The target is an HD domain-containing protein from Bacillales.

Target sequence: MAYPKGKLSEEKVFKDPVHRYVHVRDALIWDLIGTREFQRLRRIKQLGTTYLTFHGAEHSRFNHSLGVYEIVRRIVDDVFKGRPEWDEGERELVLSAALLHDLGHGPFSHSFEKVFHLDHESFTRDIILGQTEVNEVLRRVSDDFPKHVAGSHCQNVSKQAGGQFDLKSN

Starting minibinder sequence: SAEEAMKRVAKKFLKKNGLDFSSFDFSFYSDSPVAFAIFVAHAASDFDDFDDMEEYYDIVKEVFEEVDN

Modelled complex:
Amino acid sequence: MAYPKGKLSEEKVFKDPVHRYVHVRDALIWDLIGTREFQRLRRIKQLGTTYLTFHGAEHSRFNHSLGVYEIVRRIVDDVFKGRPEWDEGERELVLSAALLHDLGHGPFSHSFEKVFHLDHESFTRDIILGQTEVNEVLRRVSDDFPKHVAGSHCQNVSKQAGGQFDLKSN
Amino acid sequence: SAEEAMKRVAKKFLKKNGLDFSSFDFSFYSDSPVAFAIFVAHAASDFDDFDDMEEYYDIVKEVFEEVDN
Repeated sequence: MAYPKGKLSEEKVFKDPVHRYVHVRDALIWDLIGTREFQRLRRIKQLGTTYLTFHGAEHSRFNHSLGVYEIVRRIVDDVFKGRPEWDEGERELVLSAALLHDLGHGPFSHSFEKVFHLDHESFTRDIILGQTEVNEVLRRVSDDFPKHVAGSHCQNVSKQAGGQFDLKSN
Repeated sequence: SAEEAMKRVAKKFLKKNGLDFSSFDFSFYSDSPVAFAIFVAHAASDFDDFDDMEEYYDIVKEVFEEVDN
């Protein structure tokens, strides 16, 4: 199934102050960015080892999530497009999963969360599957789409990421 | 093939993060572009700097070009 509004008539562009552009071409992605749950990420700073430079002051979780989304969008649009292995019907799933991967992250660094056993993946799933604006937008694709988005983080990565593959343990 | 490219990228990403998974089964991440893209999202999510995230894209693009040639 596909998001009823499809592609945007004109792409939306977010400009990273360090001269990077994030391109939004899908109405679904644009609507997800506008949700209350995603917009709250603007108020959460990256609390890691951000060295004290002018660039560090611009690393909110909002900008971080847009950055990850843009990397995956480039792969889909510039590397996968046209390949027989790529199913364009999976575009909305992949881009939504990338955009929303960090949605449940709190104001703490990954190092802090690991020490205190905070589980932001569980919070991300709760937001995607709960009574949220994000869930309402995702359900416009289909009733099952929120489960597919939430499941993409669990079935594909966590199975392989058992004790050996944990990118979050930096 | 795309499978070869995805496997090579996954190995490079793990090495870049200081991980050696010589016995790791990469087939899960190379079986589909969907699984691979989600893997890339998680790898990129560990960076605070967009320039570092963009380096991950550059690796993907370079490897696919190498495998295609």

Nothing here is measured: all structures and outcomes are computed predictions.

The first variant puts isoleucine in place of Phe24 and alanine in place of Phe28. Both binder rings rest on target Gln160, and Phe28 also meets target Asn156. The model says the interface stays about as strong, and the starting design remains the parent. Neither new side chain makes much contact, which suggests these rings contribute little.

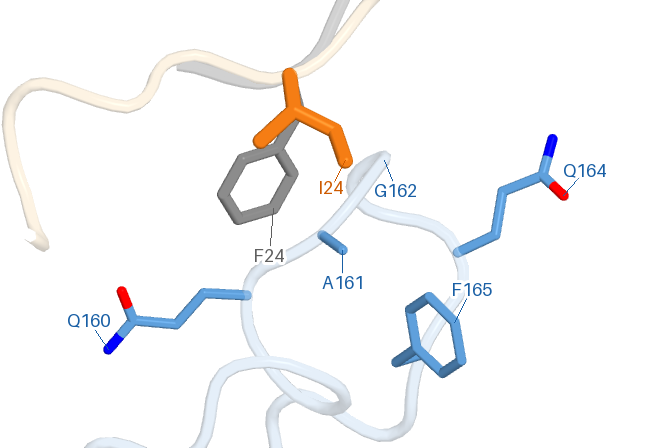
Isoleucine in place of Phe24 near target Gln160 and Phe165, with the old side chain gray, the new one orange and target residues blue. Each close-up shows one of several predicted models, with close polar atoms joined by dashes; only those that persist from model to model count as bonds in the text.

Next come glycine in place of Leu14, alanine in place of Phe28 and leucine in place of Phe47. The originals touch target Phe165, Asn156 with Gln160, and His64, respectively. This variant is predicted to perform worse than the parent. Leu47 keeps a backbone hydrogen bond to target His64, but the binder shifts and leaves target Phe165. Flexible glycine may loosen its first helix.

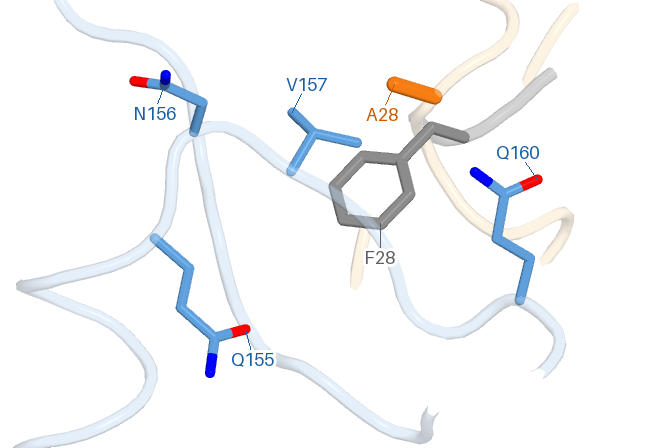
Alanine in place of Phe28, near target Asn156, Val157 and Gln160.

Arginine goes in place of Phe36, glutamate in place of Asp46 and tyrosine in place of Phe47. Phe36 lies against target Phe80, Asp46 grazes target Lys168, and Phe47's backbone bonds to target His64. The computed result is a large loss in binding relative to the parent. No reliable complex emerges, possibly because charged arginine suits the aromatic patch poorly.

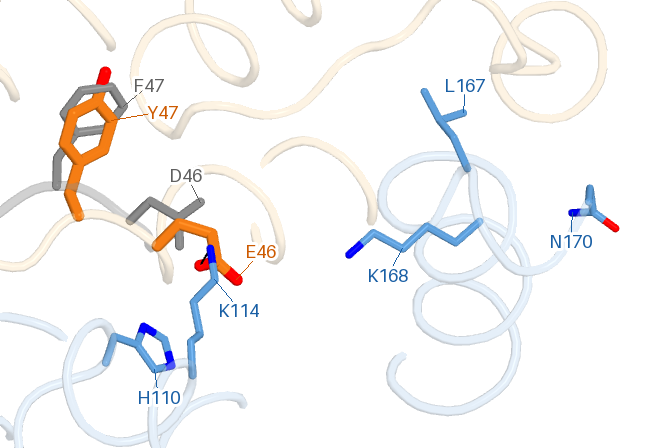
Tyrosine in place of Phe47 and glutamate in place of Asp46, near target His110 and Lys168.

Valine in place of Leu14, isoleucine in place of Phe28 and glutamine in place of Asp48 alter residues that contact target Phe165, Asn156 with Gln160, and His59, respectively. They probably make no difference to modelled binding and are not kept. Ile28 finds target Leu167 as the old contacts disappear, along with binder Asp51's salt bridge to target Arg20, so these seem dispensable.

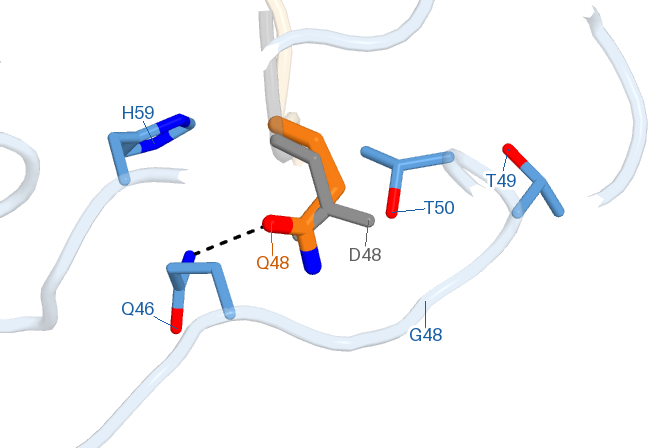
Glutamine in place of Asp48, near target Gln46, Gly48 and His59.

The binder's third helix takes valine in place of Ala35, methionine in place of Ile38 and proline in place of Ala44. Ile38 sits on target Ser152, while the alanines brush target Asn156 and Val68. The predicted interaction loses much of the parent's strength. In a shifted complex, Met38 reaches target Leu93, Val94, Ala97 and Cys154, and Pro44 meets target Val68. Proline may distort the helix enough to outweigh this packing.

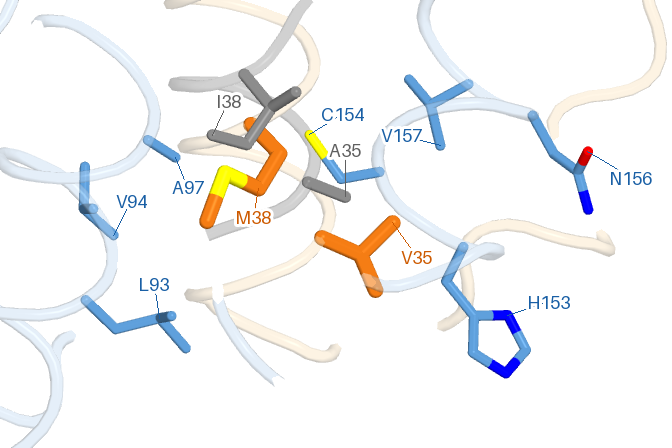
Methionine in place of Ile38 and valine in place of Ala35, near target Val94, Cys154 and Val157.

The same helix receives serine in place of Ala35, which skims target Asn156, and isoleucine in place of Ala41, which contacts target Ala98. The predicted effect on binding is favorable, and this variant becomes the parent. The binder resettles, with Ile41 spanning target Ala97, Ala98 and His101. Ser35 has no lasting contact, so better filling by isoleucine is the likelier, though not isolated, cause.

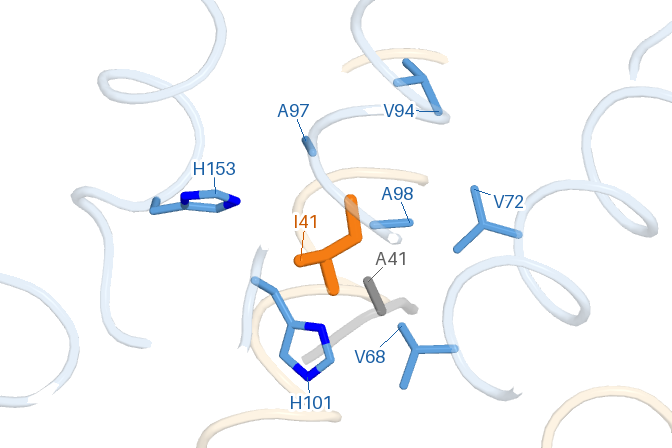
Isoleucine in place of Ala41, near target Ala97, Ala98 and His101.

Another variant has tyrosine in place of Phe36, histidine in place of Asp48 and phenylalanine in place of Met53. Phe36 touches target Phe80, Asp48 now lacks a partner, and Met53 lies on target His19, Gly67 and Ile71. The model says the interface weakens greatly. The binder moves, Tyr36 loses contact, and Phe53 meets target His64, Val68 and Ile71. A rigid ring may fit worse than flexible methionine, or tyrosine's hydroxyl may be hard to bury.

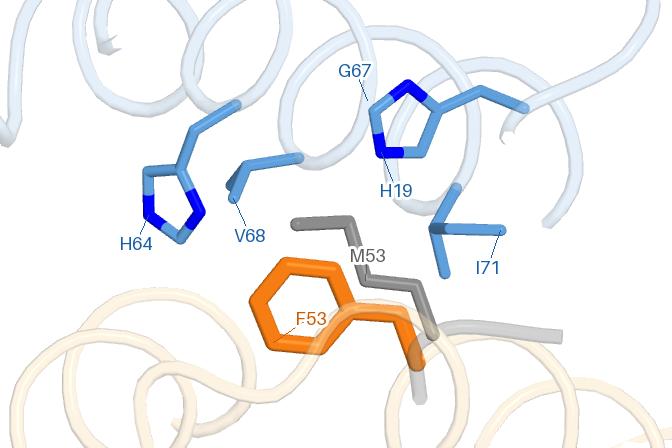
Phenylalanine in place of Met53, near target His64, Val68 and Ile71.

Tyrosine in place of Leu14 accompanies tryptophan in place of Phe64. Leu14 grazes target Val157 and Ala161, while Phe64 covers target Val79, Phe80 and Arg83. The variant is predicted to perform on par with the parent, which is retained. Trp64 covers the same residues despite a shift, suggesting that phenylalanine is already large enough.

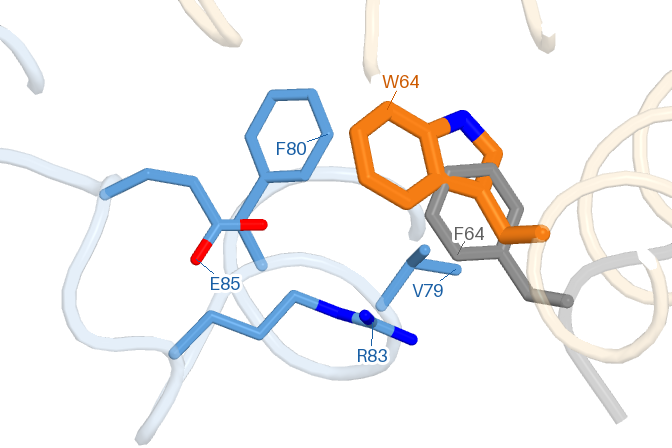
Tryptophan in place of Phe64, near target Val79, Phe80 and Arg83.

Phenylalanine goes in place of both Ile41 and Met53, with aspartate in place of Tyr57. Ile41 contacts target Ala97, Ala98 and His101; Met53 and Tyr57 share target Ile71, and the tyrosine extends over target Arg74 and Ile75. Predicted binding shows a large loss relative to the parent. The binder cannot be placed reliably. Crowding by the rings and a charge facing the target's isoleucines are both plausible causes.

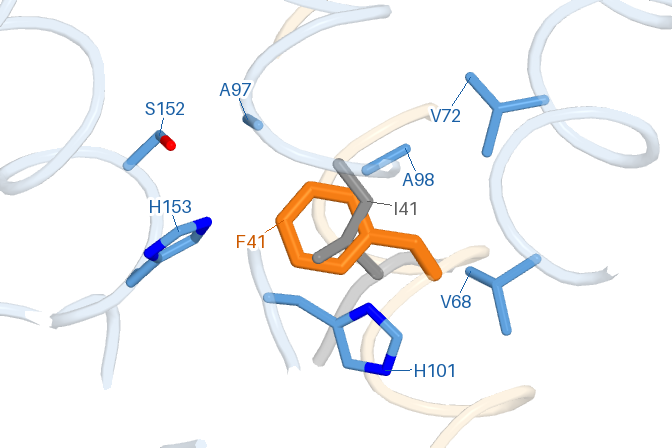
Phenylalanine in place of Ile41, near target Ala97, Ala98 and His101.

Glycine in place of Ala2, which touches target Glu85, is paired with alanine in place of Tyr57, which spans target Ile71, Arg74 and Ile75. The pair probably impairs modelled binding. Gly2 hardly reaches its partner, and Ala57 keeps only target Arg74. Uncovering the isoleucines likely costs hydrophobic packing.

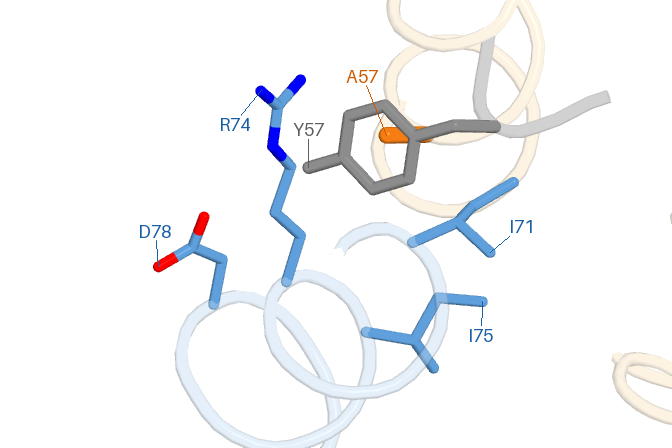
Alanine in place of Tyr57, near target Ile71, Arg74 and Ile75.

Next are serine in place of Ala37, phenylalanine in place of Asp52 and arginine in place of Tyr57. Ala37 meets target Val94, Asp52 has no regular partner, and Tyr57 lies along target Ile71, Arg74 and Ile75. The computed interaction is far weaker than the parent's. No dependable arrangement is found. Arg57 may repel target Arg74, and polar serine may suit the valine poorly.

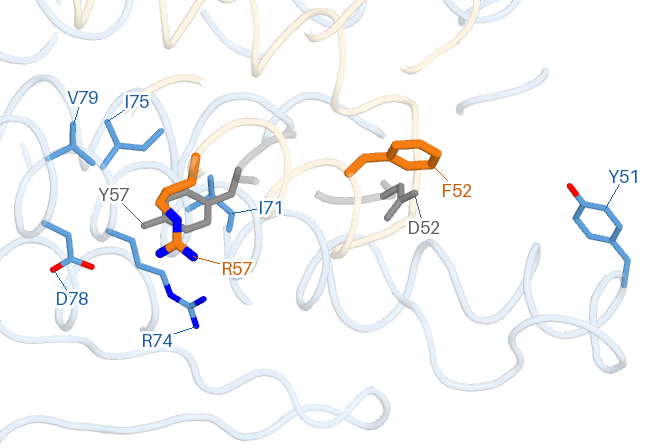
Arginine in place of Tyr57 and phenylalanine in place of Asp52, near target Tyr51, Ile71 and Arg74.

The third helix takes leucine in place of Pro33, lysine in place of Val34 and glycine in place of Ser45. Pro33 touches target Phe80, Glu85 and Trp86, Val34 meets target Glu90 and Val94, and Ser45's backbone bonds to target His110. The expected effect on binding is favorable, and all three enter the parent. Leu33 adds target Arg83, Lys34 keeps valine's partners, and Gly45 loses the bond. Fuller coverage of the aromatic patch may help, as may lysine's charge near glutamate.

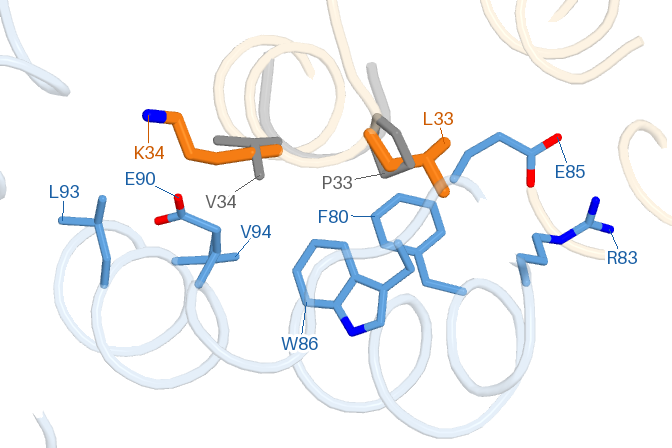
Leucine in place of Pro33 and lysine in place of Val34, near target Phe80, Trp86 and Glu90.

Serine goes in place of both Tyr29, which rests on target Asn156 and Val157, and Phe50, which rests on target His19 and Gly67. The model says this weakens the interface. The binder shifts, Ser29 makes only glancing contacts, and Ser50 meets target Val18. Small polar side chains presumably cannot replace the rings' packing.

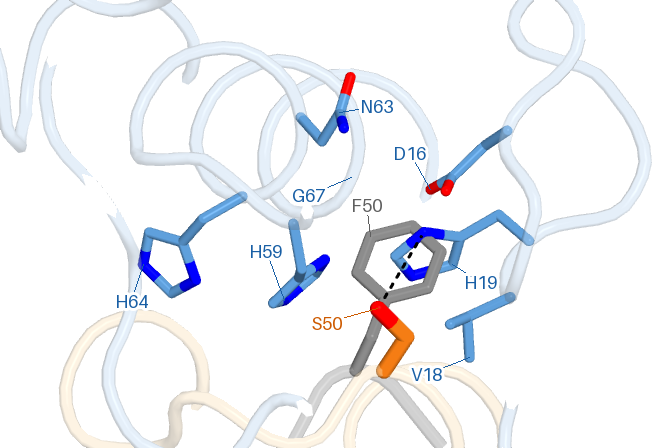
Serine in place of Phe50, near target Val18, His19 and Gly67.

Alanine in place of Phe28 joins glutamine in place of His42 and leucine in place of Ala44. Phe28 skims target Lys159 and Gln160, His42 touches target Val157 and bonds to the backbone of target Ser152, and Ala44 meets target Val68. This variant is predicted to outperform the parent and replaces it. Leu44 bridges target Val68 and Ile71, added hydrophobic contact that plausibly outweighs the hydrogen bond lost with Gln42.

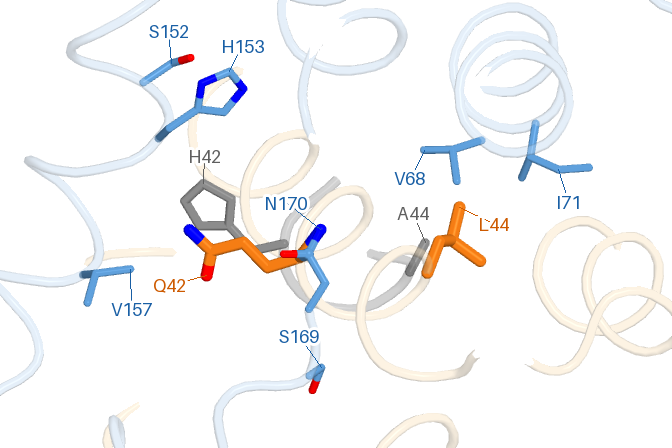
Glutamine in place of His42 and leucine in place of Ala44, near target Val68, Ile71 and Ser152.

Asparagine in place of Asp25, a loop residue grazing target Gln160, comes with alanine in place of Leu33, which covers target Phe80, Glu85 and Trp86. The result for predicted binding is a large loss relative to the parent. Asn25 has no stable partner, and Ala33 keeps both rings but loses the glutamate. Reduced bulk is the likely cause, though the contacts change little for so large an effect.

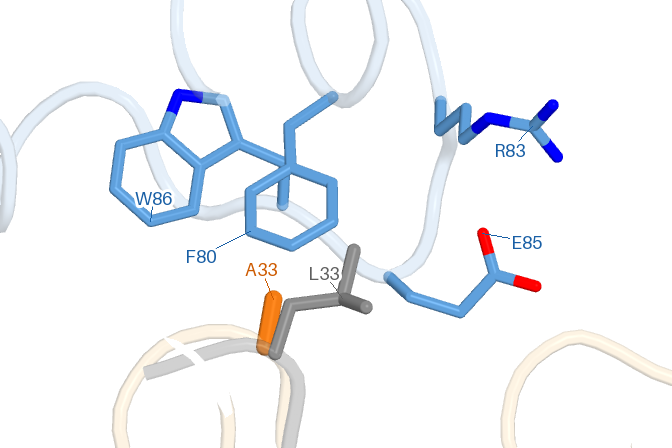
Alanine in place of Leu33, near target Phe80, Glu85 and Trp86.

Aspartate goes in place of Ser23, which has no lasting contact, and alanine in place of Asp46, which brushes target His110. The substitutions probably leave computed binding unchanged, and the parent stays. Asp23 remains free and Ala46 meets target Ser158, so both positions appear peripheral.

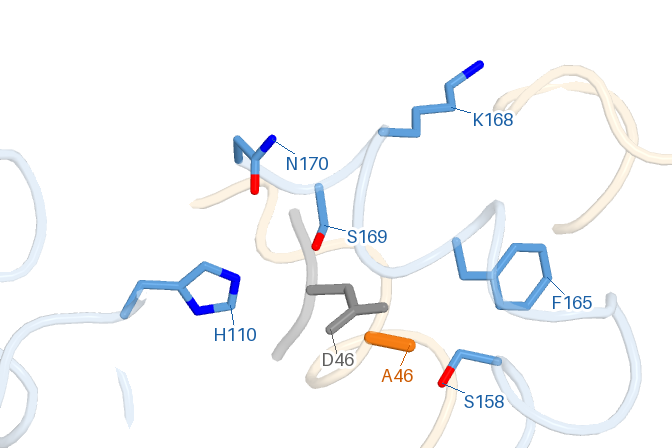
Alanine in place of Asp46, near target His110 and Ser158.

Another variant carries leucine in place of Tyr29, asparagine in place of Asp46 and alanine in place of Val60. The first two only skim the target, whereas Val60 sits against target Ile75 and Val79. The predicted interaction loses strength against the parent. The binder shifts and Ala60 keeps only target Ile75, suggesting that alanine is too short here.

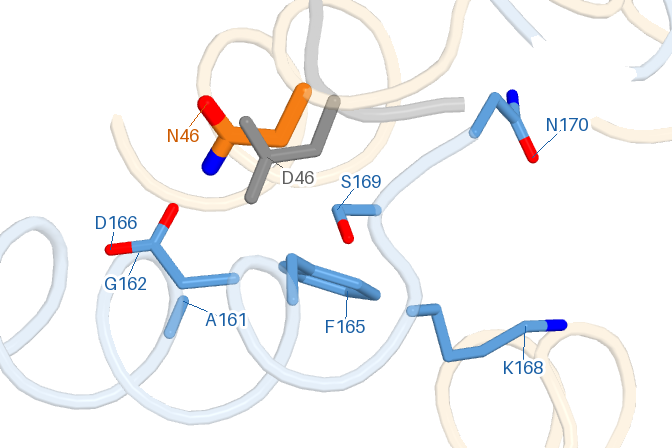
Asparagine in place of Asp46, near target Phe165 and Lys168.

The best design overall carries Ala28, Leu33, Lys34, Ser35, Ile41, Gln42, Leu44 and Gly45. It is predicted to bind far better than the start, through a confidently modelled interface.

Final sequence: SAEEAMKRVAKKFLKKNGLDFSSFDFSAYSDSLKSFAIFVIQALGDFDDFDDMEEYYDIVKEVFEEVDN

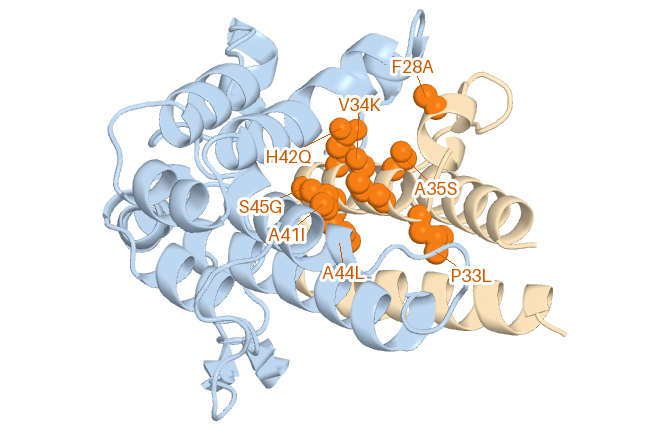
The final complex, with the target pale blue, the binder pale orange and side chains that differ from the start as orange spheres.

The predictions favor a largely hydrophobic interface carried by the binder's third and fourth helices. On the third, they favor medium-sized aliphatic side chains, although each arrives alongside other substitutions: Leu33 against target Phe80 and Trp86, Ile41 against target Ala97, Ala98 and His101, and Leu44 against target Val68 and Ile71. Aromatic Phe36 and small Ala37 complete that face.

On the fourth, they favor keeping aromatic Phe50, Tyr57 and Phe64, flexible Met53 and branched Val60 along the target surface from His64 to Arg83. Acidic binder residues, never varied here, supply salt bridges: Glu54 to target Arg20 and Arg74, and Asp68 to target Arg83.

The predictions disfavor variants that shrink binder positions 33, 50, 57 or 60, put charge at 36 or 57, place phenylalanine at 41 or 53, or bring proline into the helix at 44.